Interviewer: What is the target?

Designer: A PEGA domain-containing protein from Brevundimonas, possibly just one domain of it. The site spans an exposed strand, its flanking loops and a neighbouring helix.

Interviewer: The target sequence is MIVVYDQQGRIQYTVDDPYPPELEETYSALEAEQADFNYHDEPQADVIGCYVDMVGRVVTPRPEMDVAVTGATLSNLPAGATVAVDSVFVVEDAPLAVTLEAVDAGAYSVRVSKWPYLDFETTMELTP

The starting design, an 89-residue minibinder, is MRAQETISRVRFNEEGMSRDSFRNFMIAYPLLMAAEFRENESDEDREEAFEEHQEEMYEAIDRFFKDDGDEFEKQWRFFRDLIDRVLRR

Computed backbone of the complex, before any changes:
């Protein structure tokens, strides 16, 4: 298959075999013209579960986060992560640990994102 | 060949694919479509396949540009011009 990816190694789409030789000619021209267009042949890739490690141009499984949850505190976060709470509010460029508060007490869906990690998701009880 | 078979060879990152990457895919789509045609396909079979490819790509363009009607029309016209050139061969 062909994998198509950007400068950060985020896979945009894949094309399974067979495909015409003209496709590679077109893609070689696009790659030479556009920094955000990269491609290569790959035996197997998961479009969402993988990324391209740009150091070696190698298709790599996205790593899992090792986030620790204690009460309303998230810790062991990747540097610069984004923390989203029920799509209600977002902490961007988060520190390595974040203590969350909510105006209304209750259970909230919390998602932590940092490229190239897989998203970490959990439910947290939050208080004012 | 049917649009569904051509589309089934392509897997999109619907969560993270950029509009620019989608446009680059549209450039490749007529080449992928042509690879599906047999040497002996009739004009009727090619016309039916052309209509199916238009329907599938219309839906794809709608998904990526639905909030921008001017951009939708530009991308749809671009795609139709591409596929017309492929089928005139």
């Amino acid at each position: 298959m062909i994998v198509v990816y950007d400068q950060q190694g985020r896979i945009q789409y894949t094309v399974d075999d067979p495909y015409p030789p003209e496709l590679e000619e077109t893609y070689s021209a696009l790659e030479a013209e556009q920094a955000d267009f990269n491609y290569h042949d790959e035996p197997q890739a998961d479009v969402i579960g993988c990324y391209v490690d740009m150091v070696g141009r190698v298709v790599t499984p996205r790593p899992e986060m090792d986030v620790a949850v204690t009460g309303a505190t998230l810790s062991n976060l990747p540097a610069g992560a984004t923390v989203a709470v029920d799509s209600v509010f977002v902490v961007e460029d988060a520190p390595l640990a974040v203590t969350l508060e909510a105006v209304d007490a209750g259970a909230y869906s919390v998602r932590v994102s940092k490229w190239p990690y897989l998203d970490f998701e959990t439910t947290m009880e939050l208080t004012p | 060949m049917r649009a569904q078979e051509t589309i089934s060879r392509v897997r999109f990152n619907e969560e993270g694919m950029s509009r620019d990457s989608f446009r680059n895919f549209m450039i490749a789509y007529p080449l992928l479509m042509a690879a599906e045609f047999r040497e002996n396909e009739s004009d009727e079979d090619r016309e039916e396949a052309f209509e199916e490819h238009q329907e599938e790509m219309y839906e794809a363009i709608d998904r990526f540009f639905k909030d921008d009607g001017d951009e939708f029309e530009k991308q749809w016209r671009f795609f139709r011009d591409l596929i017309d050139r492929v089928l005139r061969r």

How do they meet?

Designer: A binder strand pairs with the target's backbone at Gln12, Thr14 and Asp16, while the binder's second helix covers Tyr13, Val15 and the target helix. All structures and outcomes here are computed predictions, and real binding may differ. Substitutions are always in the binder, and the residues they contact are the target's.

Interviewer: We begin with arginine 9 to proline, glutamate 36 to aspartate and glutamine 54 to lysine. What happens?

Designer: Only the arginine has steady contacts, pairing with Asp16's backbone and both touching and hydrogen bonding to Pro18. The trial is predicted to be tolerated, without gain, so the starting design stays. Proline loses Pro18 but keeps the backbone bond and rests against Asp16, which may compensate.

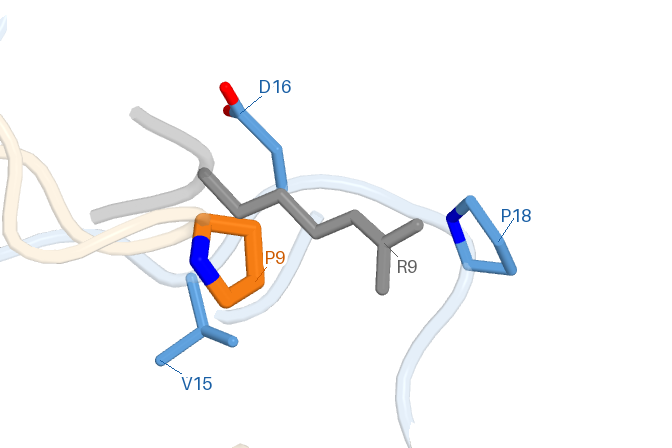
Arginine 9 to proline near Val15, Asp16 and Pro18, with the old side chain gray, the new one orange and target residues blue. In every panel, a dashed line is a polar contact in that particular model; the text goes by what most predictions agree on, which may be fewer bonds.

Interviewer: What about serine 18 to threonine with alanine 35 to glutamate?

Designer: The loop serine bonds to Gln12 through its backbone, and the helical alanine touches Pro20. Computed binding goes up, making this the working design. Threonine adds a hydrogen bond to Gln12, while glutamate has no steady contact here. That bond may help, though neither substitution is isolated.

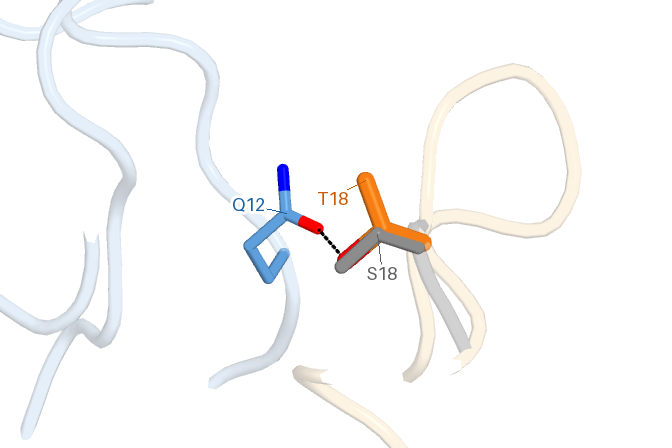
Serine 18 to threonine beside target Gln12.

Interviewer: And isoleucine 7 to methionine, arginine 11 to lysine and glycine 16 to valine?

Designer: The isoleucine has no steady partner, the arginine pairs with Thr14's backbone, and the glycine only grazes Arg10 and Gln12. The modelled interface improves, and all three carry forward. Lysine keeps the pairing and reaches Val47; valine lies against Arg10 and bonds to Gln12 through its backbone. Methionine stays uninvolved. The added packing plausibly outweighs losing binder Thr18's extra bond.

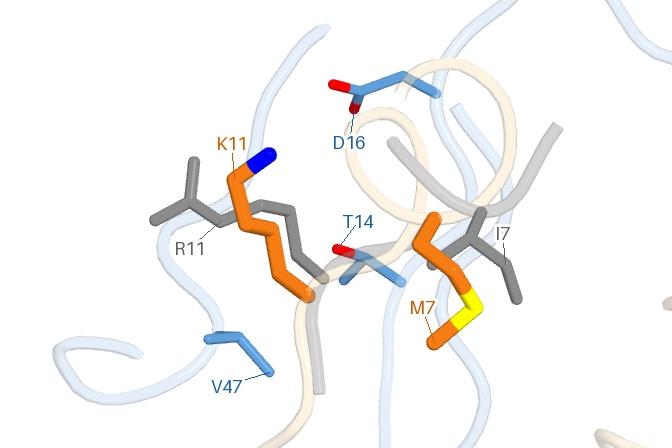
Arginine 11 to lysine and isoleucine 7 to methionine, with target Thr14, Asp16 and Val47.

Interviewer: How do phenylalanine 12 to tryptophan and leucine 32 to arginine fare?

Designer: The phenylalanine, on the strand, sits against Tyr13; the leucine, on the second helix, covers Val15 and Tyr19. They are predicted to be severely damaging. Tryptophan retains Tyr13, but arginine leaves both of leucine's partners for Pro20. A charged side chain probably suits that hydrophobic patch poorly.

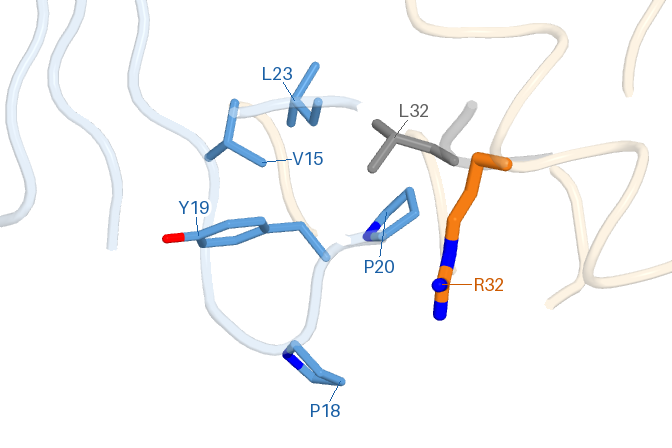
Leucine 32 to arginine among target Val15, Pro18, Tyr19, Pro20 and Leu23.

Interviewer: What of lysine 11 to tyrosine, methionine 17 to glutamine and glutamate 35 to leucine?

Designer: In the working design, these touch Val47, Tyr13 and Pro20 respectively. Computed binding goes down sharply. Leucine reaches Tyr19 and Pro20, but tyrosine loses Val47, glutamine loses steady contact, and binder Thr18 and Ser21 lose their bonds to Gln12. The loop's hold appears to loosen.

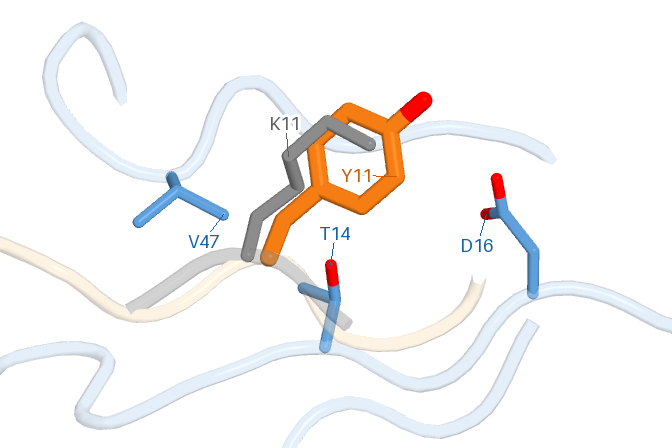
Lysine 11 to tyrosine near target Thr14, Asp16 and Val47.

Interviewer: Suppose we take isoleucine 27 to methionine and leucine 32 to alanine?

Designer: The isoleucine meets Leu30, and the leucine spans Val15 and Tyr19. The modelled interface deteriorates badly. Methionine makes no steady contact and alanine touches only Leu23, so the likely cost is lost hydrophobic packing at both places.

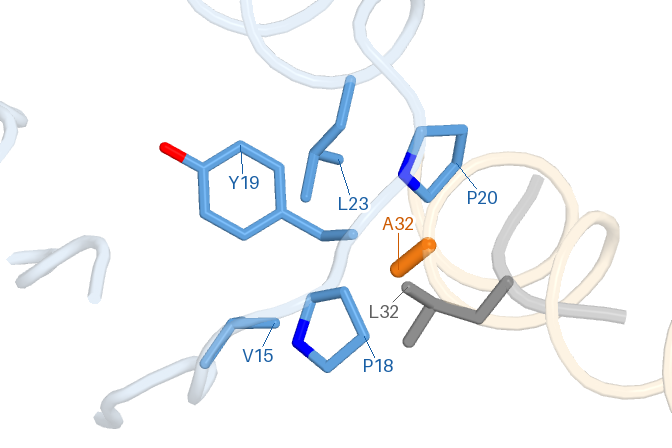
Leucine 32 to alanine among target Val15, Pro18, Tyr19, Pro20 and Leu23.

Interviewer: Arginine 9 to asparagine, with threonine 18 to glutamine?

Designer: The arginine both touches and bonds to Asp16 and Pro18; the threonine's backbone bonds to Gln12. This is predicted to impair binding. Those hydrogen bonds survive, but asparagine loses the packing, and binder Leu32 slips from Val15 and Tyr19 to Pro20. That indirect change may matter.

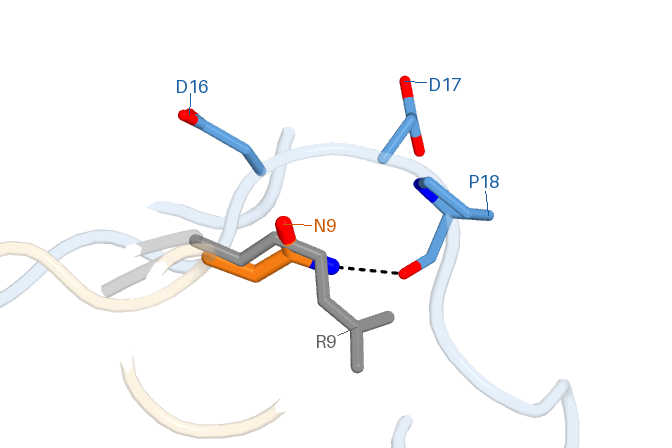
Arginine 9 to asparagine beside target Asp16, Asp17 and Pro18.

Interviewer: How about arginine 9 to valine and phenylalanine 12 to glutamine?

Designer: These replace the residues lying against Asp16 and Pro18, and against Tyr13. Computed binding holds about level, and the working design stays. The pose shifts: valine meets Tyr13 and Val47, glutamine has no steady partner, and backbone pairing with Gln12, Thr14 and Asp16 disappears. The contacts don't explain why this costs so little.

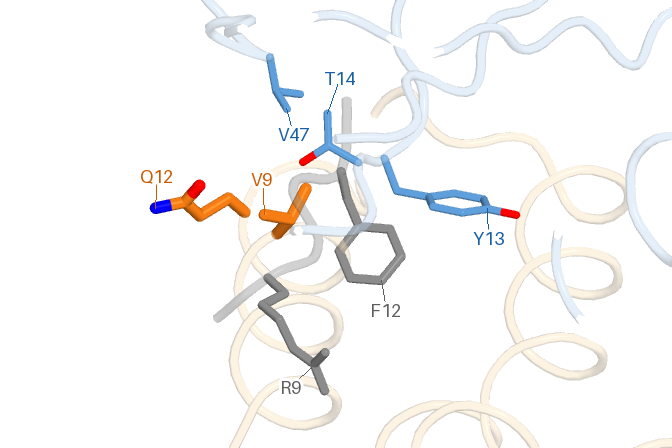
Arginine 9 to valine and phenylalanine 12 to glutamine near target Tyr13, Thr14 and Val47, with the old binder overlaid on the new pose.

Interviewer: What comes of lysine 11 to tyrosine, serine 21 to glycine and leucine 31 to phenylalanine?

Designer: The lysine touches Val47, the serine hydrogen bonds to Gln12, and the leucine lies on Glu22 and Leu23. The trial is predicted to be very damaging. Tyrosine again misses Val47, phenylalanine keeps only Glu22, and glycine, lacking a hydroxyl, loses the bond. Any of these losses could contribute.

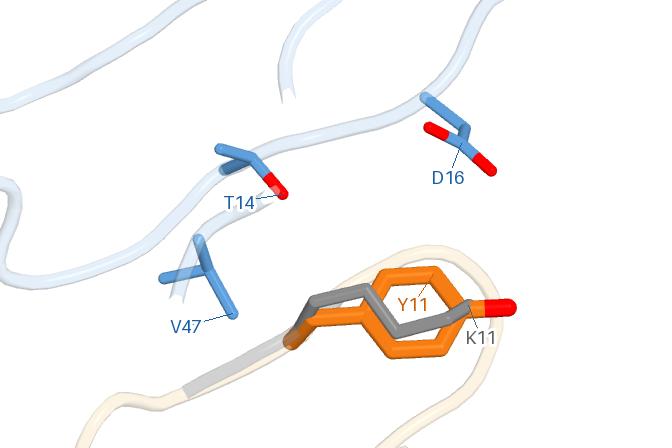
Lysine 11 to tyrosine beside target Thr14, Asp16 and Val47.

Interviewer: And valine 16 to histidine, asparagine 24 to tyrosine and glutamate 35 to tyrosine?

Designer: The valine touches Arg10 and the glutamate Pro20. The asparagine, on the second helix, meets Leu30 and Phe37 and bonds to Tyr27 and Gln34. The modelled interface is about as good as before, so nothing is kept. Histidine adds Trp115, binder Tyr24 adds Asp36, and binder Tyr35 adds Pro18 and Tyr19. The lost Tyr27 bond, or binder Asp20 approaching the similarly charged Asp36, may offset these gains.

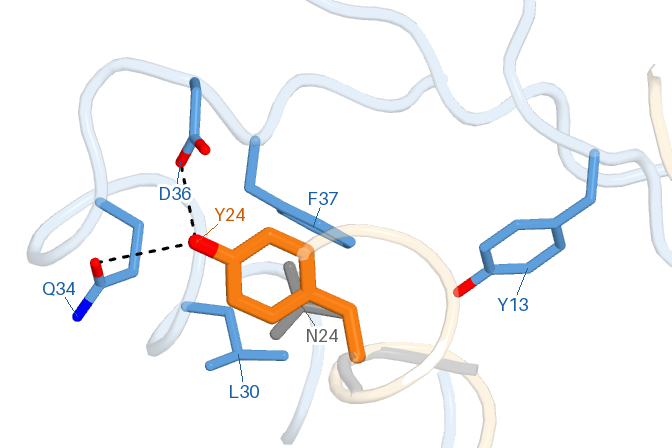
Asparagine 24 to tyrosine among target Tyr13, Leu30, Gln34, Asp36 and Phe37.

Interviewer: What happens with arginine 9 to isoleucine and methionine 17 to threonine?

Designer: The arginine rests on Asp16 and Pro18, the methionine on Tyr13. Computed binding goes down. Isoleucine keeps the Asp16 backbone bond and touches Val15, while threonine trades Tyr13 for Gln12. Binder Asn13 loses its bonds to Gln12 and Val47, suggesting that end of the strand is less secure.

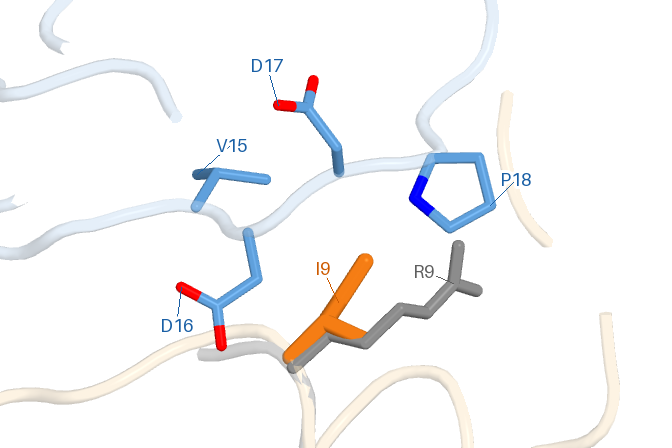
Arginine 9 to isoleucine near target Val15, Asp16, Asp17 and Pro18.

Interviewer: Threonine 18 to tyrosine, together with asparagine 24 to histidine?

Designer: The threonine bonds to Gln12; the asparagine contacts Tyr27, Leu30, Gln34 and Phe37. They are predicted to impair binding greatly. Tyrosine gains Asp6, and histidine loses only Tyr27. However, binder Phe25 loses its backbone bond to Tyr13, and binder Leu32 leaves Val15. Perhaps the rings unseat the helix.

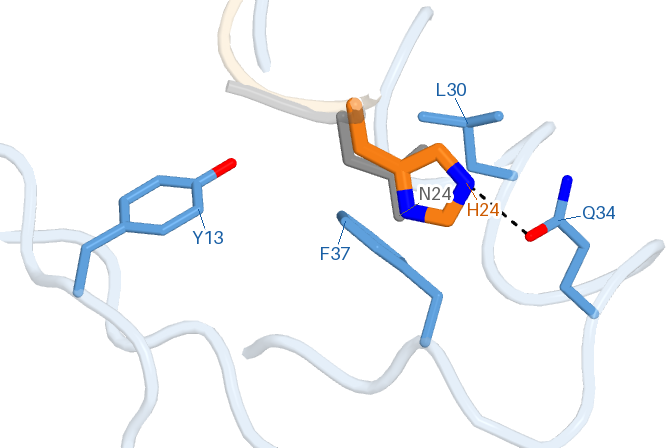
Asparagine 24 to histidine among target Tyr13, Leu30, Gln34 and Phe37.

Interviewer: What about phenylalanine 12 to tyrosine, alanine 28 to tyrosine and leucine 32 to methionine?

Designer: These touch Tyr13, Tyr27, and the Val15 and Tyr19 patch respectively. The modelled interface deteriorates steeply. Tyr13 stays covered, but binder Tyr28 leaves Tyr27 for Val15 and Leu23, and methionine turns to Pro20. The new ring may crowd the patch, or leucine's branched shape may matter beyond its hydrophobicity.

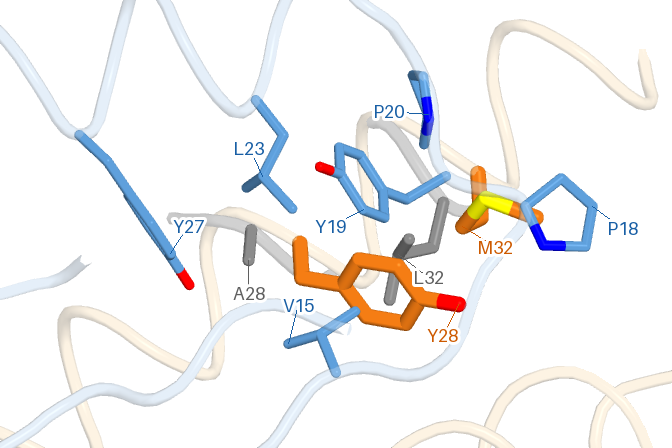
Leucine 32 to methionine and alanine 28 to tyrosine, with target Val15, Pro18, Tyr19, Pro20, Leu23 and Tyr27.

Interviewer: How do phenylalanine 25 to tyrosine and leucine 31 to isoleucine do?

Designer: The phenylalanine lies against Tyr13 and bonds to it through its backbone; the leucine touches Glu22 and Leu23. The pair is predicted to be damaging. Tyrosine keeps the packing without the bond, and isoleucine exchanges Leu23 for Pro20. Even similar side chains seem to disturb this fit.

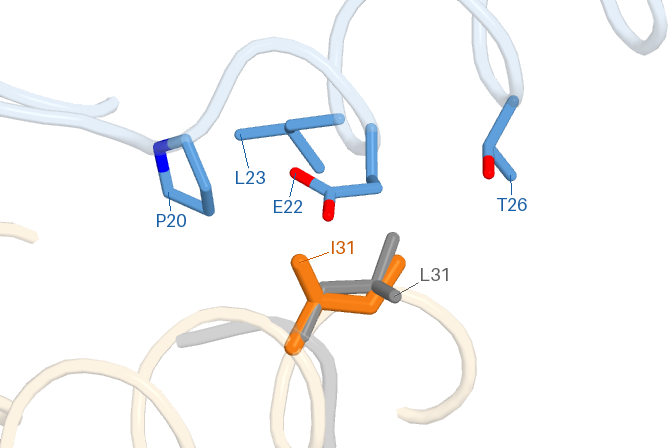
Leucine 31 to isoleucine near target Pro20, Glu22, Leu23 and Thr26.

Interviewer: And lysine 11 to arginine, phenylalanine 12 to methionine and leucine 31 to phenylalanine?

Designer: The old residues touch Val47, Tyr13, and Glu22 with Leu23. Computed binding barely moves, and the working design stands. All those contacts persist, which may explain the tolerance. Arginine adds a salt bridge to Asp16 and phenylalanine reaches Pro20, without net benefit.

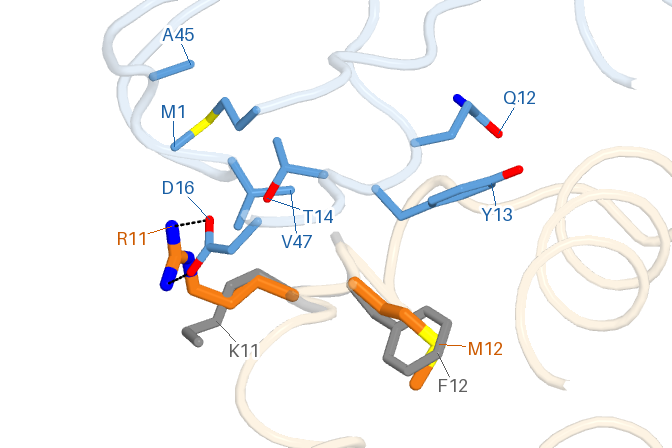
Lysine 11 to arginine and phenylalanine 12 to methionine, with target Gln12, Tyr13, Thr14, Asp16 and Val47.

Interviewer: What of phenylalanine 25 to isoleucine, leucine 31 to tyrosine and glutamate 35 to proline?

Designer: Along the second helix, these contact Tyr13, Glu22 with Leu23, and Pro20. Computed binding goes down a long way. Isoleucine loses the backbone bond to Tyr13, tyrosine swaps Leu23 for Pro20, and proline has no steady partner. Lacking a backbone amide hydrogen, proline may also distort the helix.

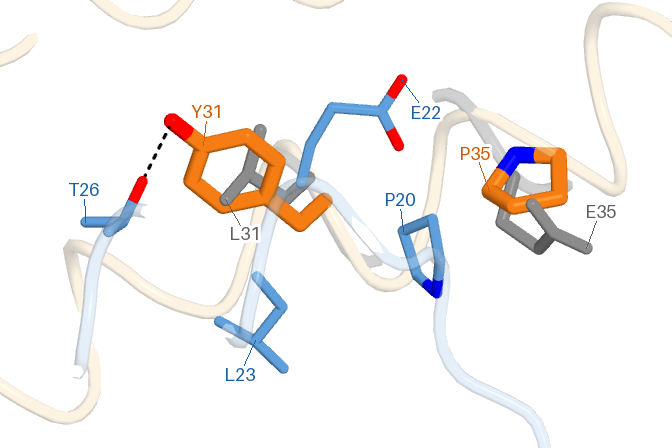
Leucine 31 to tyrosine and glutamate 35 to proline, with target Pro20, Glu22, Leu23 and Thr26.

Interviewer: Threonine 6 to leucine, with asparagine 24 to serine?

Designer: The threonine, on the first helix, has no steady partner; the asparagine contacts Tyr27, Leu30, Gln34 and Phe37. This is predicted to be advantageous and becomes the working design. Serine keeps only Phe37 but hydrogen bonds to Tyr13, perhaps letting the helix sit more snugly. Leucine makes no steady contact, though it could help indirectly.

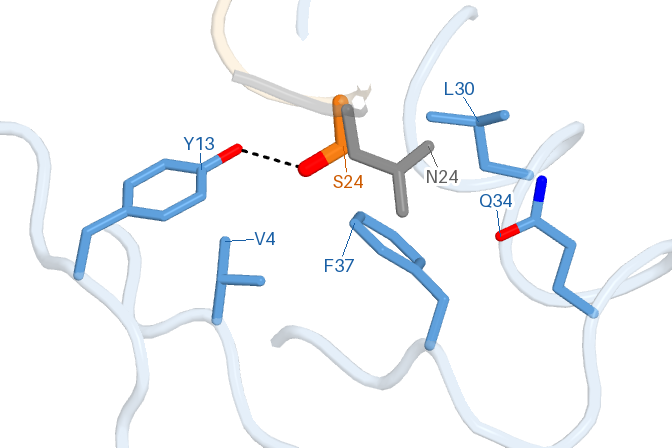
Asparagine 24 to serine among target Val4, Tyr13, Leu30, Gln34 and Phe37.

Interviewer: How about phenylalanine 12 to tyrosine, leucine 31 to phenylalanine and leucine 32 to glutamine?

Designer: The phenylalanine touches Tyr13, and the leucines cover Glu22, Leu23, Val15 and Tyr19. The modelled interface deteriorates markedly. Tyrosine keeps Tyr13, phenylalanine trades Leu23 for Pro20, and glutamine abandons Val15 and Tyr19 to bond with Pro18's backbone. That bond probably cannot replace the hydrophobic packing.

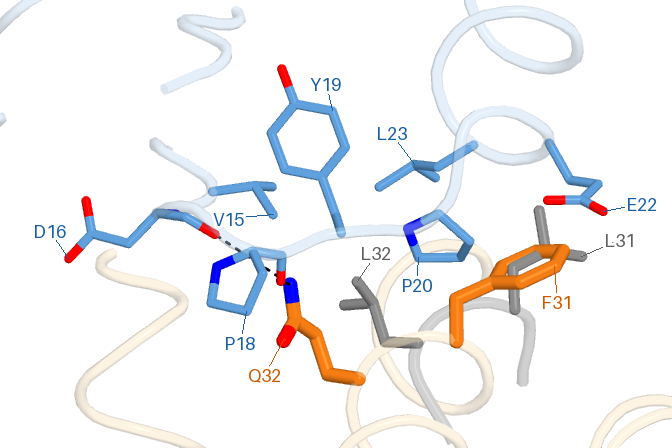
Leucine 31 to phenylalanine and leucine 32 to glutamine, with target Val15, Pro18, Tyr19, Pro20, Glu22 and Leu23.

Interviewer: Which design is best overall?

Designer: The working design, carrying Leu6, Met7, Lys11, Val16, Thr18, Ser24 and Glu35. Its interface is confidently modelled, and its predicted binding is far better than the start's. Its sequence is MRAQELMSRVKFNEEVMTRDSFRSFMIAYPLLMAEEFRENESDEDREEAFEEHQEEMYEAIDRFFKDDGDEFEKQWRFFRDLIDRVLRR

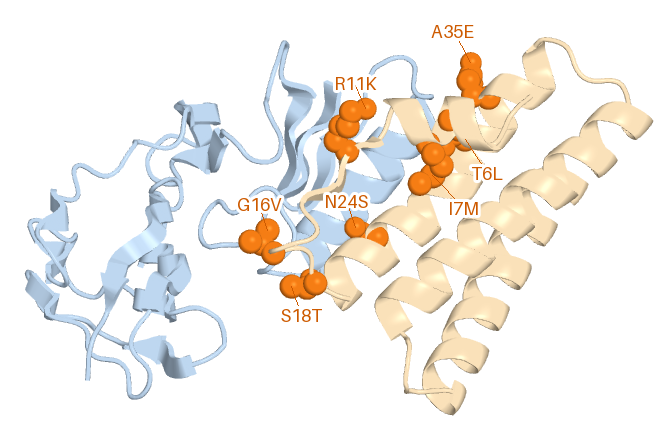
The final complex, with the target pale blue, the binder pale orange and side chains that differ from the start as orange spheres.

Interviewer: So what does this target want?

Designer: The predictions favor a strand paired with target Gln12, Thr14 and Asp16, with a long, flexible lysine or arginine at binder position 11 reaching Val47. They favor valine at 16 against Arg10, small hydroxyl-bearing residues at 18 and 21 beside Gln12, and serine at 24 bonding to Tyr13. Binder Met17 and Phe25 cover Tyr13, while Ile27, Ala28, Leu31 and Leu32 supply hydrophobic packing around the target helix. Positions 9 and 12 allow some variation.

The predictions argue against tyrosine at binder position 11, losing position 31's contact with Leu23, and especially replacing Leu32: every trial that does so loses Val15 and Tyr19 there and fares much worse. Because substitutions come in groups, these preferences remain inferences, and extra contacts alone do not assure better predicted binding.